The target is a glutaredoxin family protein from Gammaproteobacteria, possibly just one domain of it.

Target sequence: MSLQFSLYTRSRCGLCDLLHEDLLSLCRGRDVQVVSIDIDRDPALVQRYGLRVPVLVCEGRVICEGRLDREAVRAVLDRAAGRAEVN

Starting nanobody (VHH), numbered sequentially along the chain: QVQLVESGGGLVQPGGSLRLSCAASGFTISADHTNWYRQVPGQGLEWVTSILEGYDPEYADSVKGRFTVSRDNPKSTVSLQMNSLKPEDTGVYYCMAVEEGLPGPAHWGQGTQVTVSS

Folding the sequences together gives this model.
Amino acid sequence: MSLQFSLYTRSRCGLCDLLHEDLLSLCRGRDVQVVSIDIDRDPALVQRYGLRVPVLVCEGRVICEGRLDREAVRAVLDRAAGRAEVN
Amino acid sequence: QVQLVESGGGLVQPGGSLRLSCAASGFTISADHTNWYRQVPGQGLEWVTSILEGYDPEYADSVKGRFTVSRDNPKSTVSLQMNSLKPEDTGVYYCMAVEEGLPGPAHWGQGTQVTVSS
Repeated sequence: MSLQFSLYTRSRCGLCDLLHEDLLSLCRGRDVQVVSIDIDRDPALVQRYGLRVPVLVCEGRVICEGRLDREAVRAVLDRAAGRAEVN
Repeated sequence: QVQLVESGGGLVQPGGSLRLSCAASGFTISADHTNWYRQVPGQGLEWVTSILEGYDPEYADSVKGRFTVSRDNPKSTVSLQMNSLKPEDTGVYYCMAVEEGLPGPAHWGQGTQVTVSS
């Protein structure tokens, strides 16, 4: 099964761009999907995430905010790789 | 004190036009990332358009081709030109500006009423 990261972001946000770039680098070669979500298109997301962006979510859980937590992301990737090998 | 102020709302017949403006009061708020939303009677707040410096403006499908957002650099304001107005466009229009760089509060205006009625 393919793992999906949801990255709540905002345009013209330096921290958002850095986290996104680092995440893509860390996920290179892995069977994962990274979906960027512009919070400003949905007023409810502005309310929820506007003071927190960037926010990285996977499987309904916040993995990290602000800056990439490499160890937390690697743990998620490694758990997903273990699941994917079970047929 | 710091506040965004919308202006230009009013009553207009279907097919008419209005031009809304969004300006910062009290200090400089960057207009480089400005969004427009509207509150339609009986519905929630919905996104209308965004203007970001360095990018083409983006529009909700319901207003595309009828609305044009622009910046007026001499005045440091953002304008929303609304043409071919329909009764469905009736609502309170809000602008919101986002500070660039670090996460921070969105700055909202108080809103301006647009009414499209015969």

All structures and outcomes here are computed predictions, and none has been measured in an experiment.

## Variant 1: L52E

With L52E, the binder's predicted association with the target deteriorates. Leu52, in CDR2, packs against the target's Ser11 and Arg12. Glutamate replaces that packing with a hydrogen bond to Ser11 and a salt bridge to Arg12. These look like good partners, but a charged group must shed water to reach them, and here the gain may not cover that cost and the lost packing. Leu52 stays.

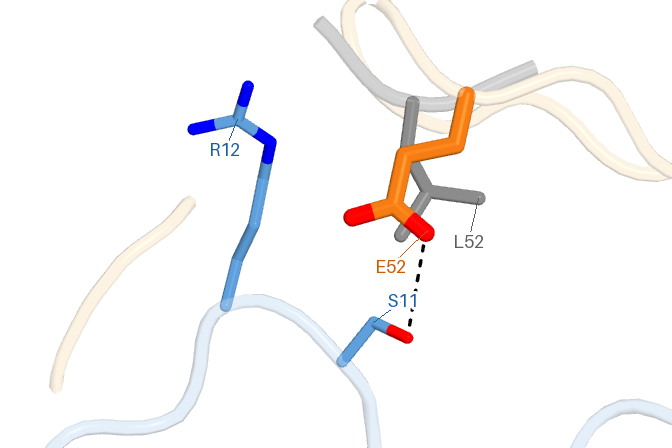
L52E beside the target's Ser11 and Arg12, with the old side chain in gray, the new one in orange and target residues in blue. In every panel, a dashed line is a polar contact in that particular model; a bond that most other predictions lack is treated as absent in the text.

## Variant 2: G104P

G104P is probably a wash for predicted binding. Gly104, in CDR3, only grazes the target, whereas proline packs against its Arg10, Cys13 and Val53 and makes a backbone hydrogen bond to Arg10. The binder's Pro103 moves from the target's Leu15 to Leu51, Met96 loses target Val46, and Glu53 loses its backbone hydrogen bond to target Arg12. Gains and losses appear to cancel, and the mutation is not kept.

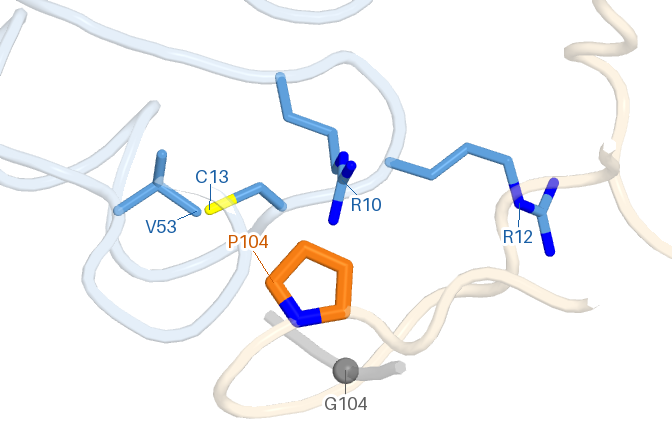
G104P with the target's Arg10, Arg12, Cys13 and Val53, the old binder laid onto the new pose.

## Variant 3: L52D/E100M/P103I

The L52D/E100M/P103I variant shows essentially unchanged predicted binding. Asp52 hydrogen-bonds to the target's Ser11 and still packs against Arg12. In CDR3, Met100 gives up glutamate's salt bridge and packing with Arg12, and Ile103 only brushes target Leu51 and Val53, where proline rested on Leu15. Framework Tyr37 gains packing against target Asp40. The three mutations may offset one another, and the starting design remains in place.

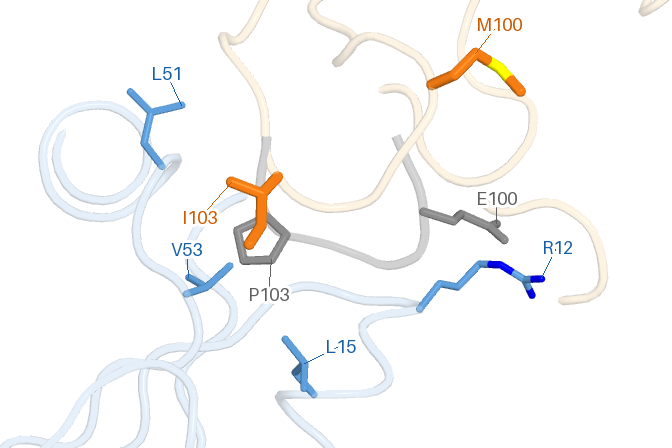
P103I and E100M with the target's Arg12, Leu15, Leu51 and Val53.

## Variant 4: A31S/H33R/Y55K

For A31S/H33R/Y55K, the model flags a gain in affinity. In CDR1, His33 packs against the target's Arg10 and Ser11 and hydrogen-bonds to Asp40 and the Ser11 backbone. Arg33 also bonds to Ser11, but its long, positive side chain forms salt bridges with both Asp38 and Asp40 and packs against the latter.

Position 31 has no steady contact before or after, and position 55 in CDR2 remains at the fringe of target Arg12. Arginine is therefore the likeliest contributor, though it is not tested alone. The gain comes despite the binder's Pro103 leaving target Leu15 and its Glu58 sitting near the like-charged Asp38. All three mutations are carried forward.

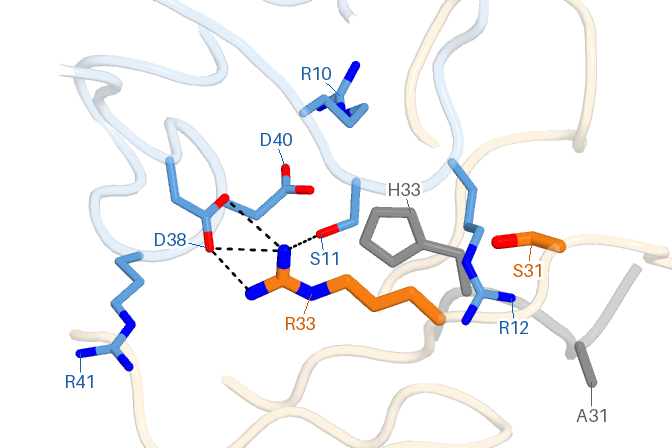
H33R and A31S with the target's Arg10, Ser11, Arg12, Asp38, Asp40 and Arg41.

## Variant 5: P103G

If P103G were made, binding would be expected to weaken greatly. Pro103 has no steady target contact in the best design so far, and glycine barely reaches the target's Arg10 and Val53, so contacts do not explain the loss. Glycine may leave CDR3 too flexible, which would fit the tolerance of the more constrained isoleucine in variant 3. Pro103 stays.

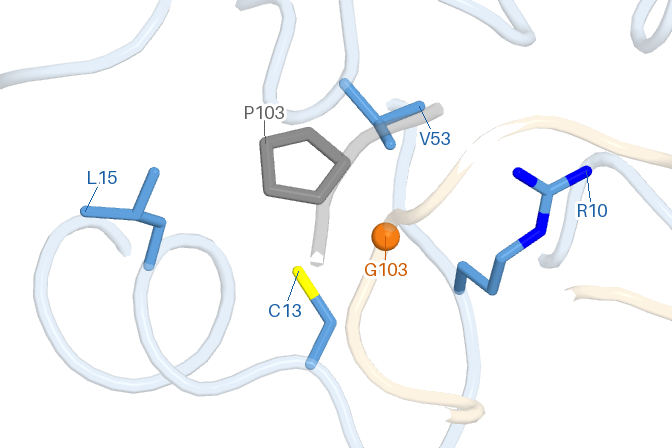
P103G with the target's Arg10, Cys13, Leu15 and Val53.

## Variant 6: V98D

With V98D, the predicted association deteriorates sharply. Val98, in CDR3, packs against the target's Arg10. Aspartate might seem a natural partner for arginine, but the variant yields no reliable model of the complex, so its contacts cannot be read. One possibility is that this position needs a nonpolar surface and cannot accommodate a partly buried charge. Val98 is retained.

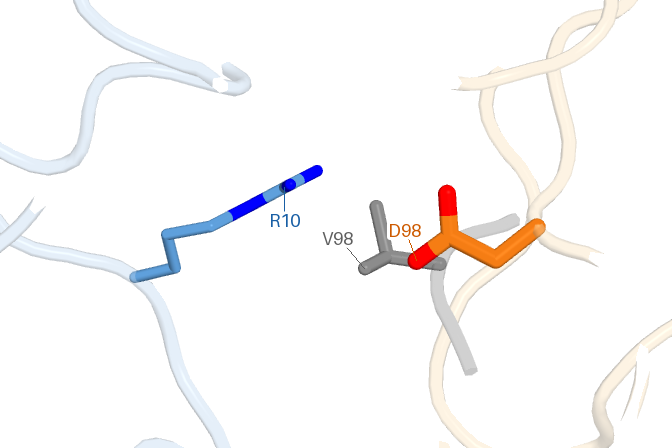
V98D beside the target's Arg10.

## Variant 7: M96A/G104R

M96A/G104R brings a probable large impairment in the modelled interaction. Before the change, the binder's Met96 packs against the target's Val46, and Gly104 lies just within reach of target Arg10, Gly50 and Leu51. Afterward, the binder cannot be placed with confidence. Alanine removes hydrophobic bulk, while arginine adds a large positive group near Arg10. Either could be responsible, and neither is kept.

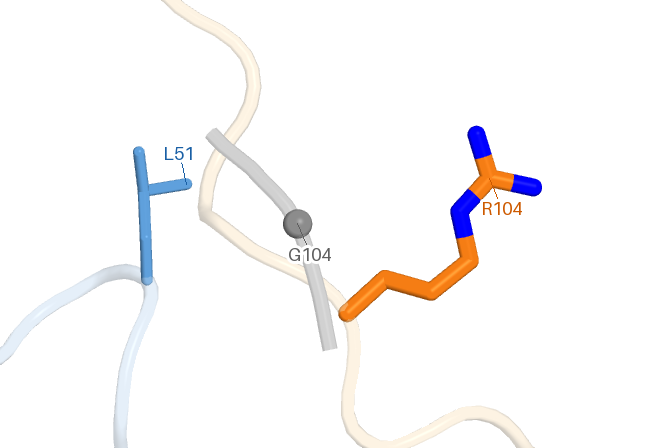
G104R beside the target's Leu51.

## Variant 8: R33S/N35D/P105R

The R33S/N35D/P105R variant shows greatly reduced predicted binding, with no dependable pose. Serine cannot reproduce the salt bridges from the binder's Arg33 to the target's Asp38 and Asp40. Asp35 puts a negative charge where asparagine just reached Asp40, and Arg105 replaces a CDR3 proline that skimmed target Leu51. Facing an acidic patch with less positive and more negative charge is a plausible cause, though the effects cannot be separated. All three are discarded.

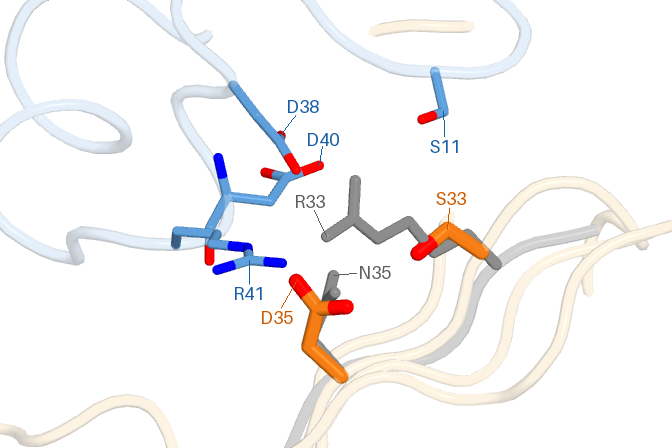
R33S and N35D with the target's Ser11, Asp38, Asp40 and Arg41, the variant laid onto the earlier design's pose.

## Variant 9: A106Q

A106Q is flagged for a predicted affinity gain. Ala106, in CDR3, makes only glancing contact with the target's Val46, whereas the longer, polar glutamine hydrogen-bonds to target Arg10. Contacts around target Arg12 also change: the binder's Ser31 gains a backbone hydrogen bond to it, Glu100 packs against it, and Gly101 bonds to it backbone to backbone.

The binder's Asp32 loses a salt bridge to Arg12, and Leu52 loses its packing on target Ser11. This single mutation earns the credit, perhaps through both its own bond and a better seating of CDR3. It joins the best design so far.

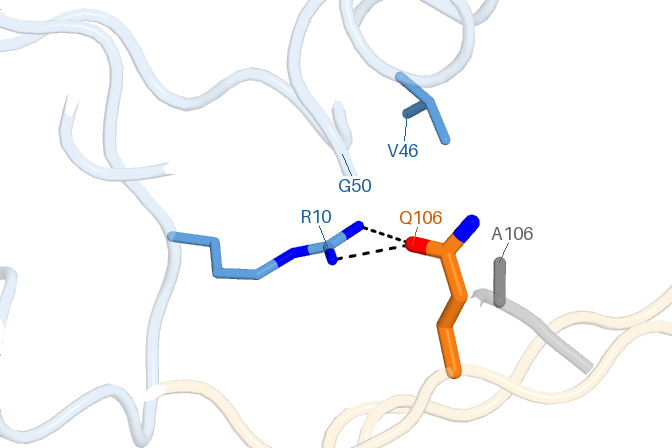
A106Q with the target's Arg10, Val46 and Gly50.

## Variant 10: P105E

If P105E were made, binding would be expected to suffer. Neither proline nor glutamate at this CDR3 position contacts the target steadily, so the contacts offer no explanation. Proline may help hold the loop's shape, or the added charge may be unfavorable. Pro105 stays.

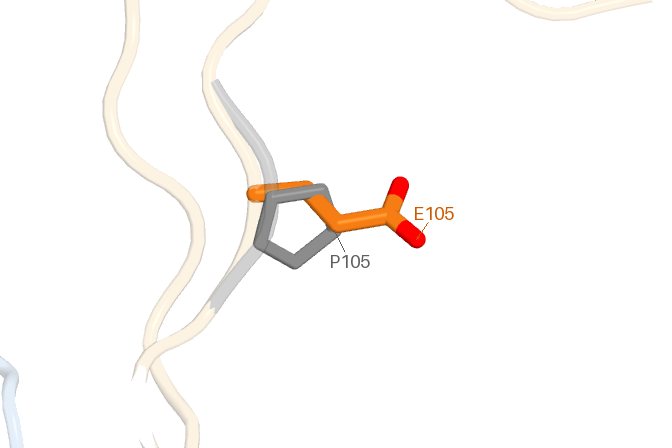
P105E, with no target residue close enough to be drawn.

## Variant 11: R33G

With R33G, the modelled association deteriorates severely. In the best design so far, Arg33 hydrogen-bonds to the target's Ser11, forms a salt bridge with Asp38 and packs against Asp40. Glycine does none of this. The pose shifts, the binder's Leu52 comes off target Arg12, and even moving Glu58 away from the like-charged Asp38 does not compensate. This isolated change suggests that Arg33 anchors the interface, and it is retained.

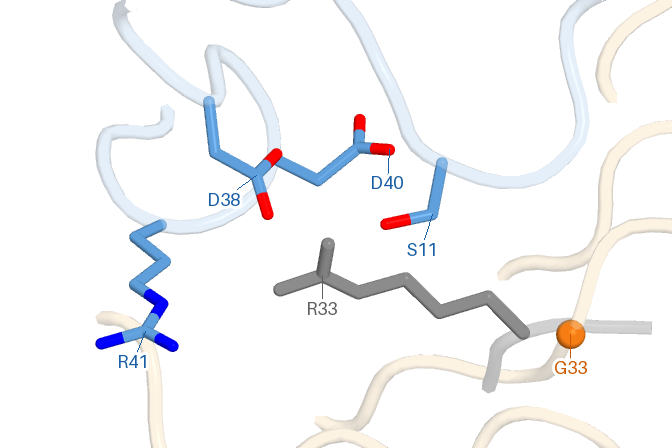
R33G with the target's Ser11, Asp38, Asp40 and Arg41.

## Variant 12: V98I/G101L/L102N

V98I/G101L/L102N gives a probable steep drop in predicted binding. Ile98 packs against the target's Arg10 as valine does, but the CDR3 tip changes considerably. Gly101 had made backbone-to-backbone hydrogen bonds with target Arg12 and Gly14, while Leu102 had packed against Gly14 and Leu15 and bonded to the Leu15 backbone. Now Leu101 has no steady contact, and Asn102 packs only against target Cys13.

The binder's Glu100 and Pro103 also lose packing. A hydrogen bond from Asn35 to target Asp40, in place of packing, and a contact from Gln106 to target Gly50 do not make up for it. The lost backbone pairing is a likely cause, and the mutations are dropped.

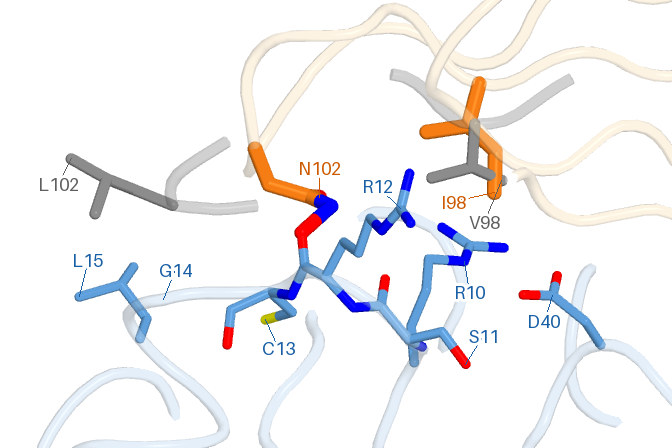
L102N and V98I with target residues including Arg10, Arg12, Cys13, Gly14 and Leu15.

## Variant 13: G101P/L102Y

The G101P/L102Y variant shows much weaker predicted binding. Proline has no backbone NH to donate, and position 101 again loses its bonds to the target's Arg12 and Gly14. Tyr102 leaves target Gly14 and Leu15 to pack against Cys13 and Val53 and hydrogen-bond to the Val53 backbone.

The binder's Asn35 and Glu100 gain polar contacts, but Ser31 loses its bond to target Arg12, Glu58 its salt bridge to Arg41, and Pro103 its packing on Cys13. Glycine and leucine seem to fit this site as a pair, though neither is changed alone. Both stay.

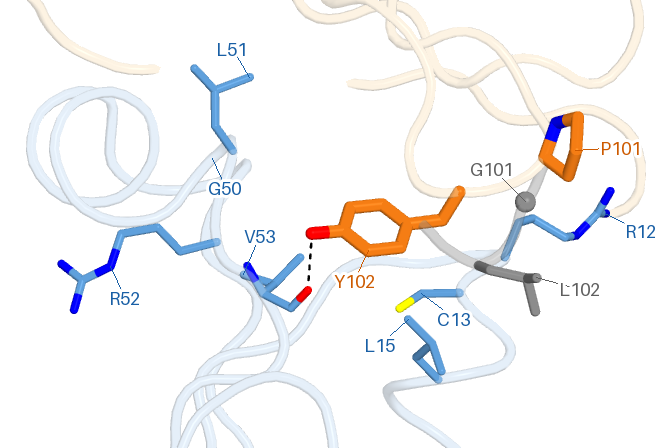
L102Y and G101P with target residues including Arg12, Cys13, Leu15 and Val53.

## Variant 14: D32G/L52E

D32G/L52E draws a flag for higher predicted affinity. Asp32, in CDR1, has no steady contact at this stage, and glycine just reaches the target's Arg12. Glu52 exchanges leucine's packing on Arg12 for a salt bridge to it and a hydrogen bond to target Ser11. The binder's Arg33 now packs against Ser11 instead of bonding to it and loses its packing on target Asp40, while Ser31 loses its bond to Arg12.

Glu52 makes the same contacts as in variant 1, where the prediction worsened, so context appears to matter. Removing Asp32 may reduce the crowding of negative charge near Arg12, or the earlier mutations may have changed the setting. Both mutations are carried forward, with the credit unresolved.

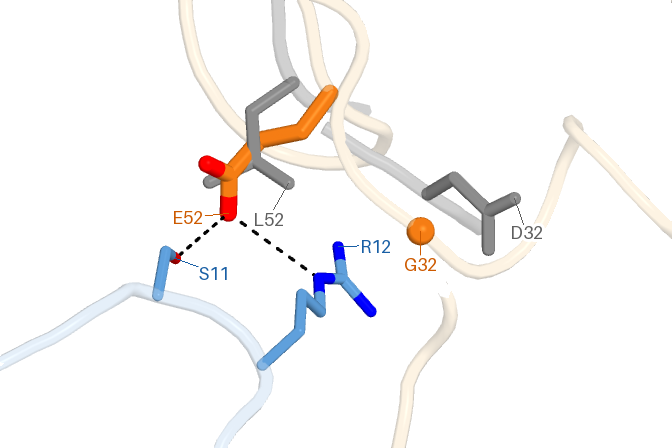
L52E and D32G with the target's Ser11 and Arg12.

## Variant 15: R33Y/N35H

If R33Y/N35H were made, predicted binding would be heavily compromised. Tyr33 hydrogen-bonds to the target's Arg10, Asp40 and Ser11 backbone and packs against Ser11 and Arg12. His35 keeps asparagine's packing on Asp40 and adds a hydrogen bond. However, the salt bridges from Arg33 to target Asp38 and Asp40 are gone, the binder's Glu52 loses its bond to Ser11, and Met96 leaves target Val46. Neutral contacts seem a poor substitute for positive charge here, although His35 may share the blame. Neither mutation is kept.

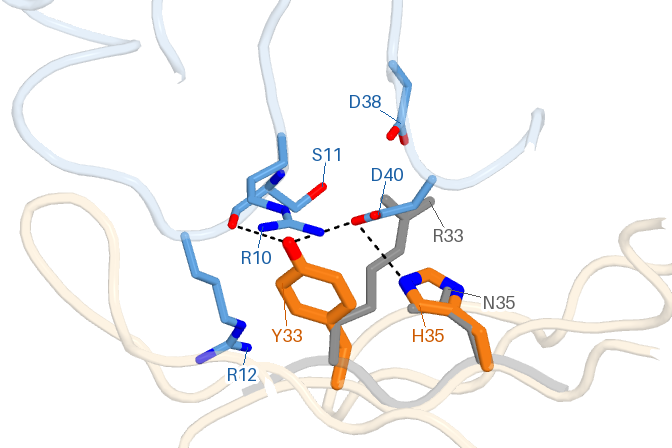
R33Y and N35H with the target's Arg10, Ser11, Arg12, Asp38 and Asp40.

## Variant 16: E100G

With E100G, the predicted association seems to hold. Glu100 packs against the target's Arg12 and forms a salt bridge with it, while glycine hardly reaches it. The bridge apparently adds little, perhaps because the binder's Glu52 already pairs with that arginine. With no gain to carry forward, Glu100 stays.

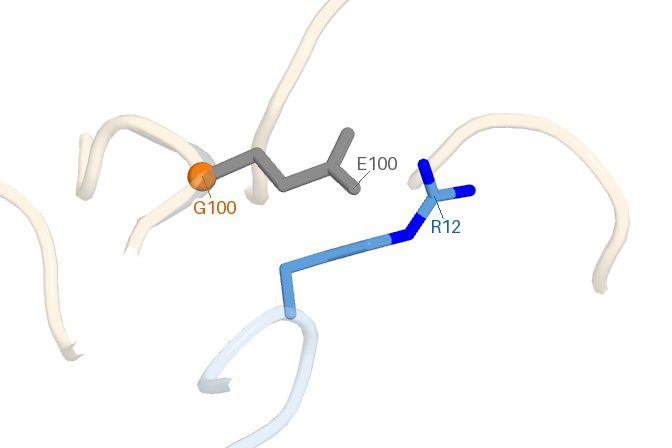
E100G beside the target's Arg12.

## Variant 17: G32A

G32A is another probable wash in the model. Both residues sit at the edge of the target's Arg12. The binder's Arg33 loses packing on target Ser11 and Asn35 on Asp40, at no evident cost. The gain in variant 14 therefore seems not to depend on glycine's special flexibility. Gly32 remains.

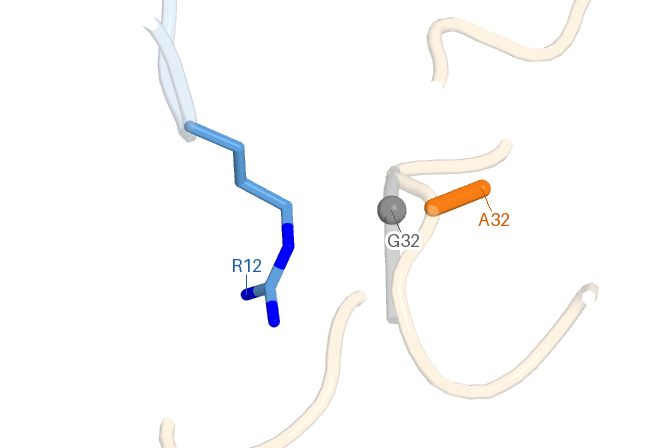
G32A beside the target's Arg12.

## Variant 18: E99Y/E100Q

The E99Y/E100Q variant shows reduced predicted binding. In CDR3, Glu99 grazes the target's Arg12, and tyrosine makes no steady contact. Gln100 trades glutamate's salt bridge and packing for a hydrogen bond to the Arg12 backbone. The binder's Gly101 loses its backbone bonds to target Arg12 and Gly14, and Met96 loses target Val46. Since E100G was tolerated, a disturbed CDR3 tip is a likelier cause than the missing bridge alone. Both mutations are set aside.

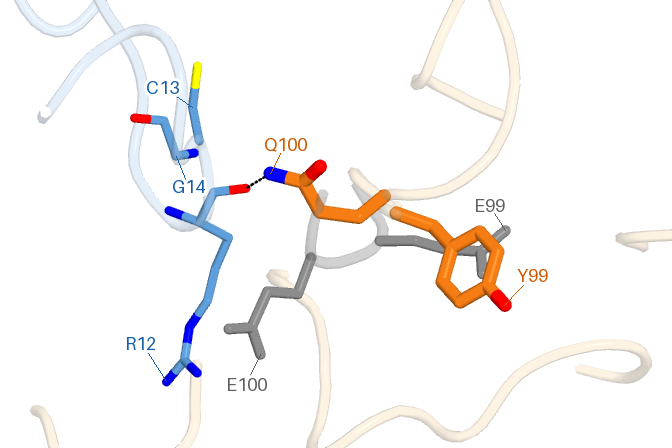
E100Q and E99Y with the target's Arg12, Cys13 and Gly14.

## The best design and what the target favors

The overall best design is variant 14, which carries A31S/D32G/H33R/L52E/Y55K/A106Q. It is predicted to bind far better than the starting nanobody, with a confidently modelled interface.

Final sequence: QVQLVESGGGLVQPGGSLRLSCAASGFTISSGRTNWYRQVPGQGLEWVTSIEEGKDPEYADSVKGRFTVSRDNPKSTVSLQMNSLKPEDTGVYYCMAVEEGLPGPQHWGQGTQVTVSS

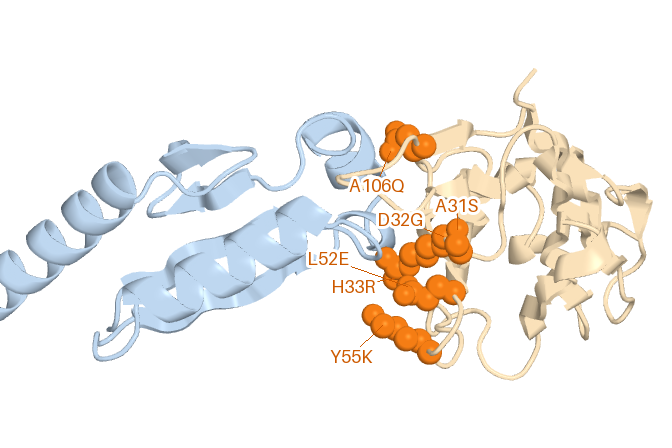
The final complex, with the target in pale blue, the binder in pale orange and side chains that differ from the start as orange spheres.

The predictions favor a long, positive side chain at binder position 33, where arginine pairs with the target's Asp38 and Asp40. They also favor a CDR3 tip with Gly101 and Leu102, bonded backbone to backbone with target Arg12, Gly14 and Leu15. Target Arg10 suits nonpolar packing from Val98 and a hydrogen bond from Gln106. Glu52 serves target Ser11 and Arg12, but is favored only in the later design, together with the loss of Asp32.

Around these sit contacts that were never tested alone. The binder's Tyr37 and Leu45 pack against target Pro43, Trp47 and Glu58 engage target Arg41, and Met96 rests on target Val46. Position 32 accepts glycine or alanine, and the side chain at 100 appears dispensable.

The predictions argue against removing the positive charge at 33, placing aspartate at 98, remodelling the 101–102 pair, or exchanging Pro103 for glycine or Pro105 for glutamate. Extra contacts are favored only when the charge pairing at Asp38 and Asp40 and the backbone fit of CDR3 survive.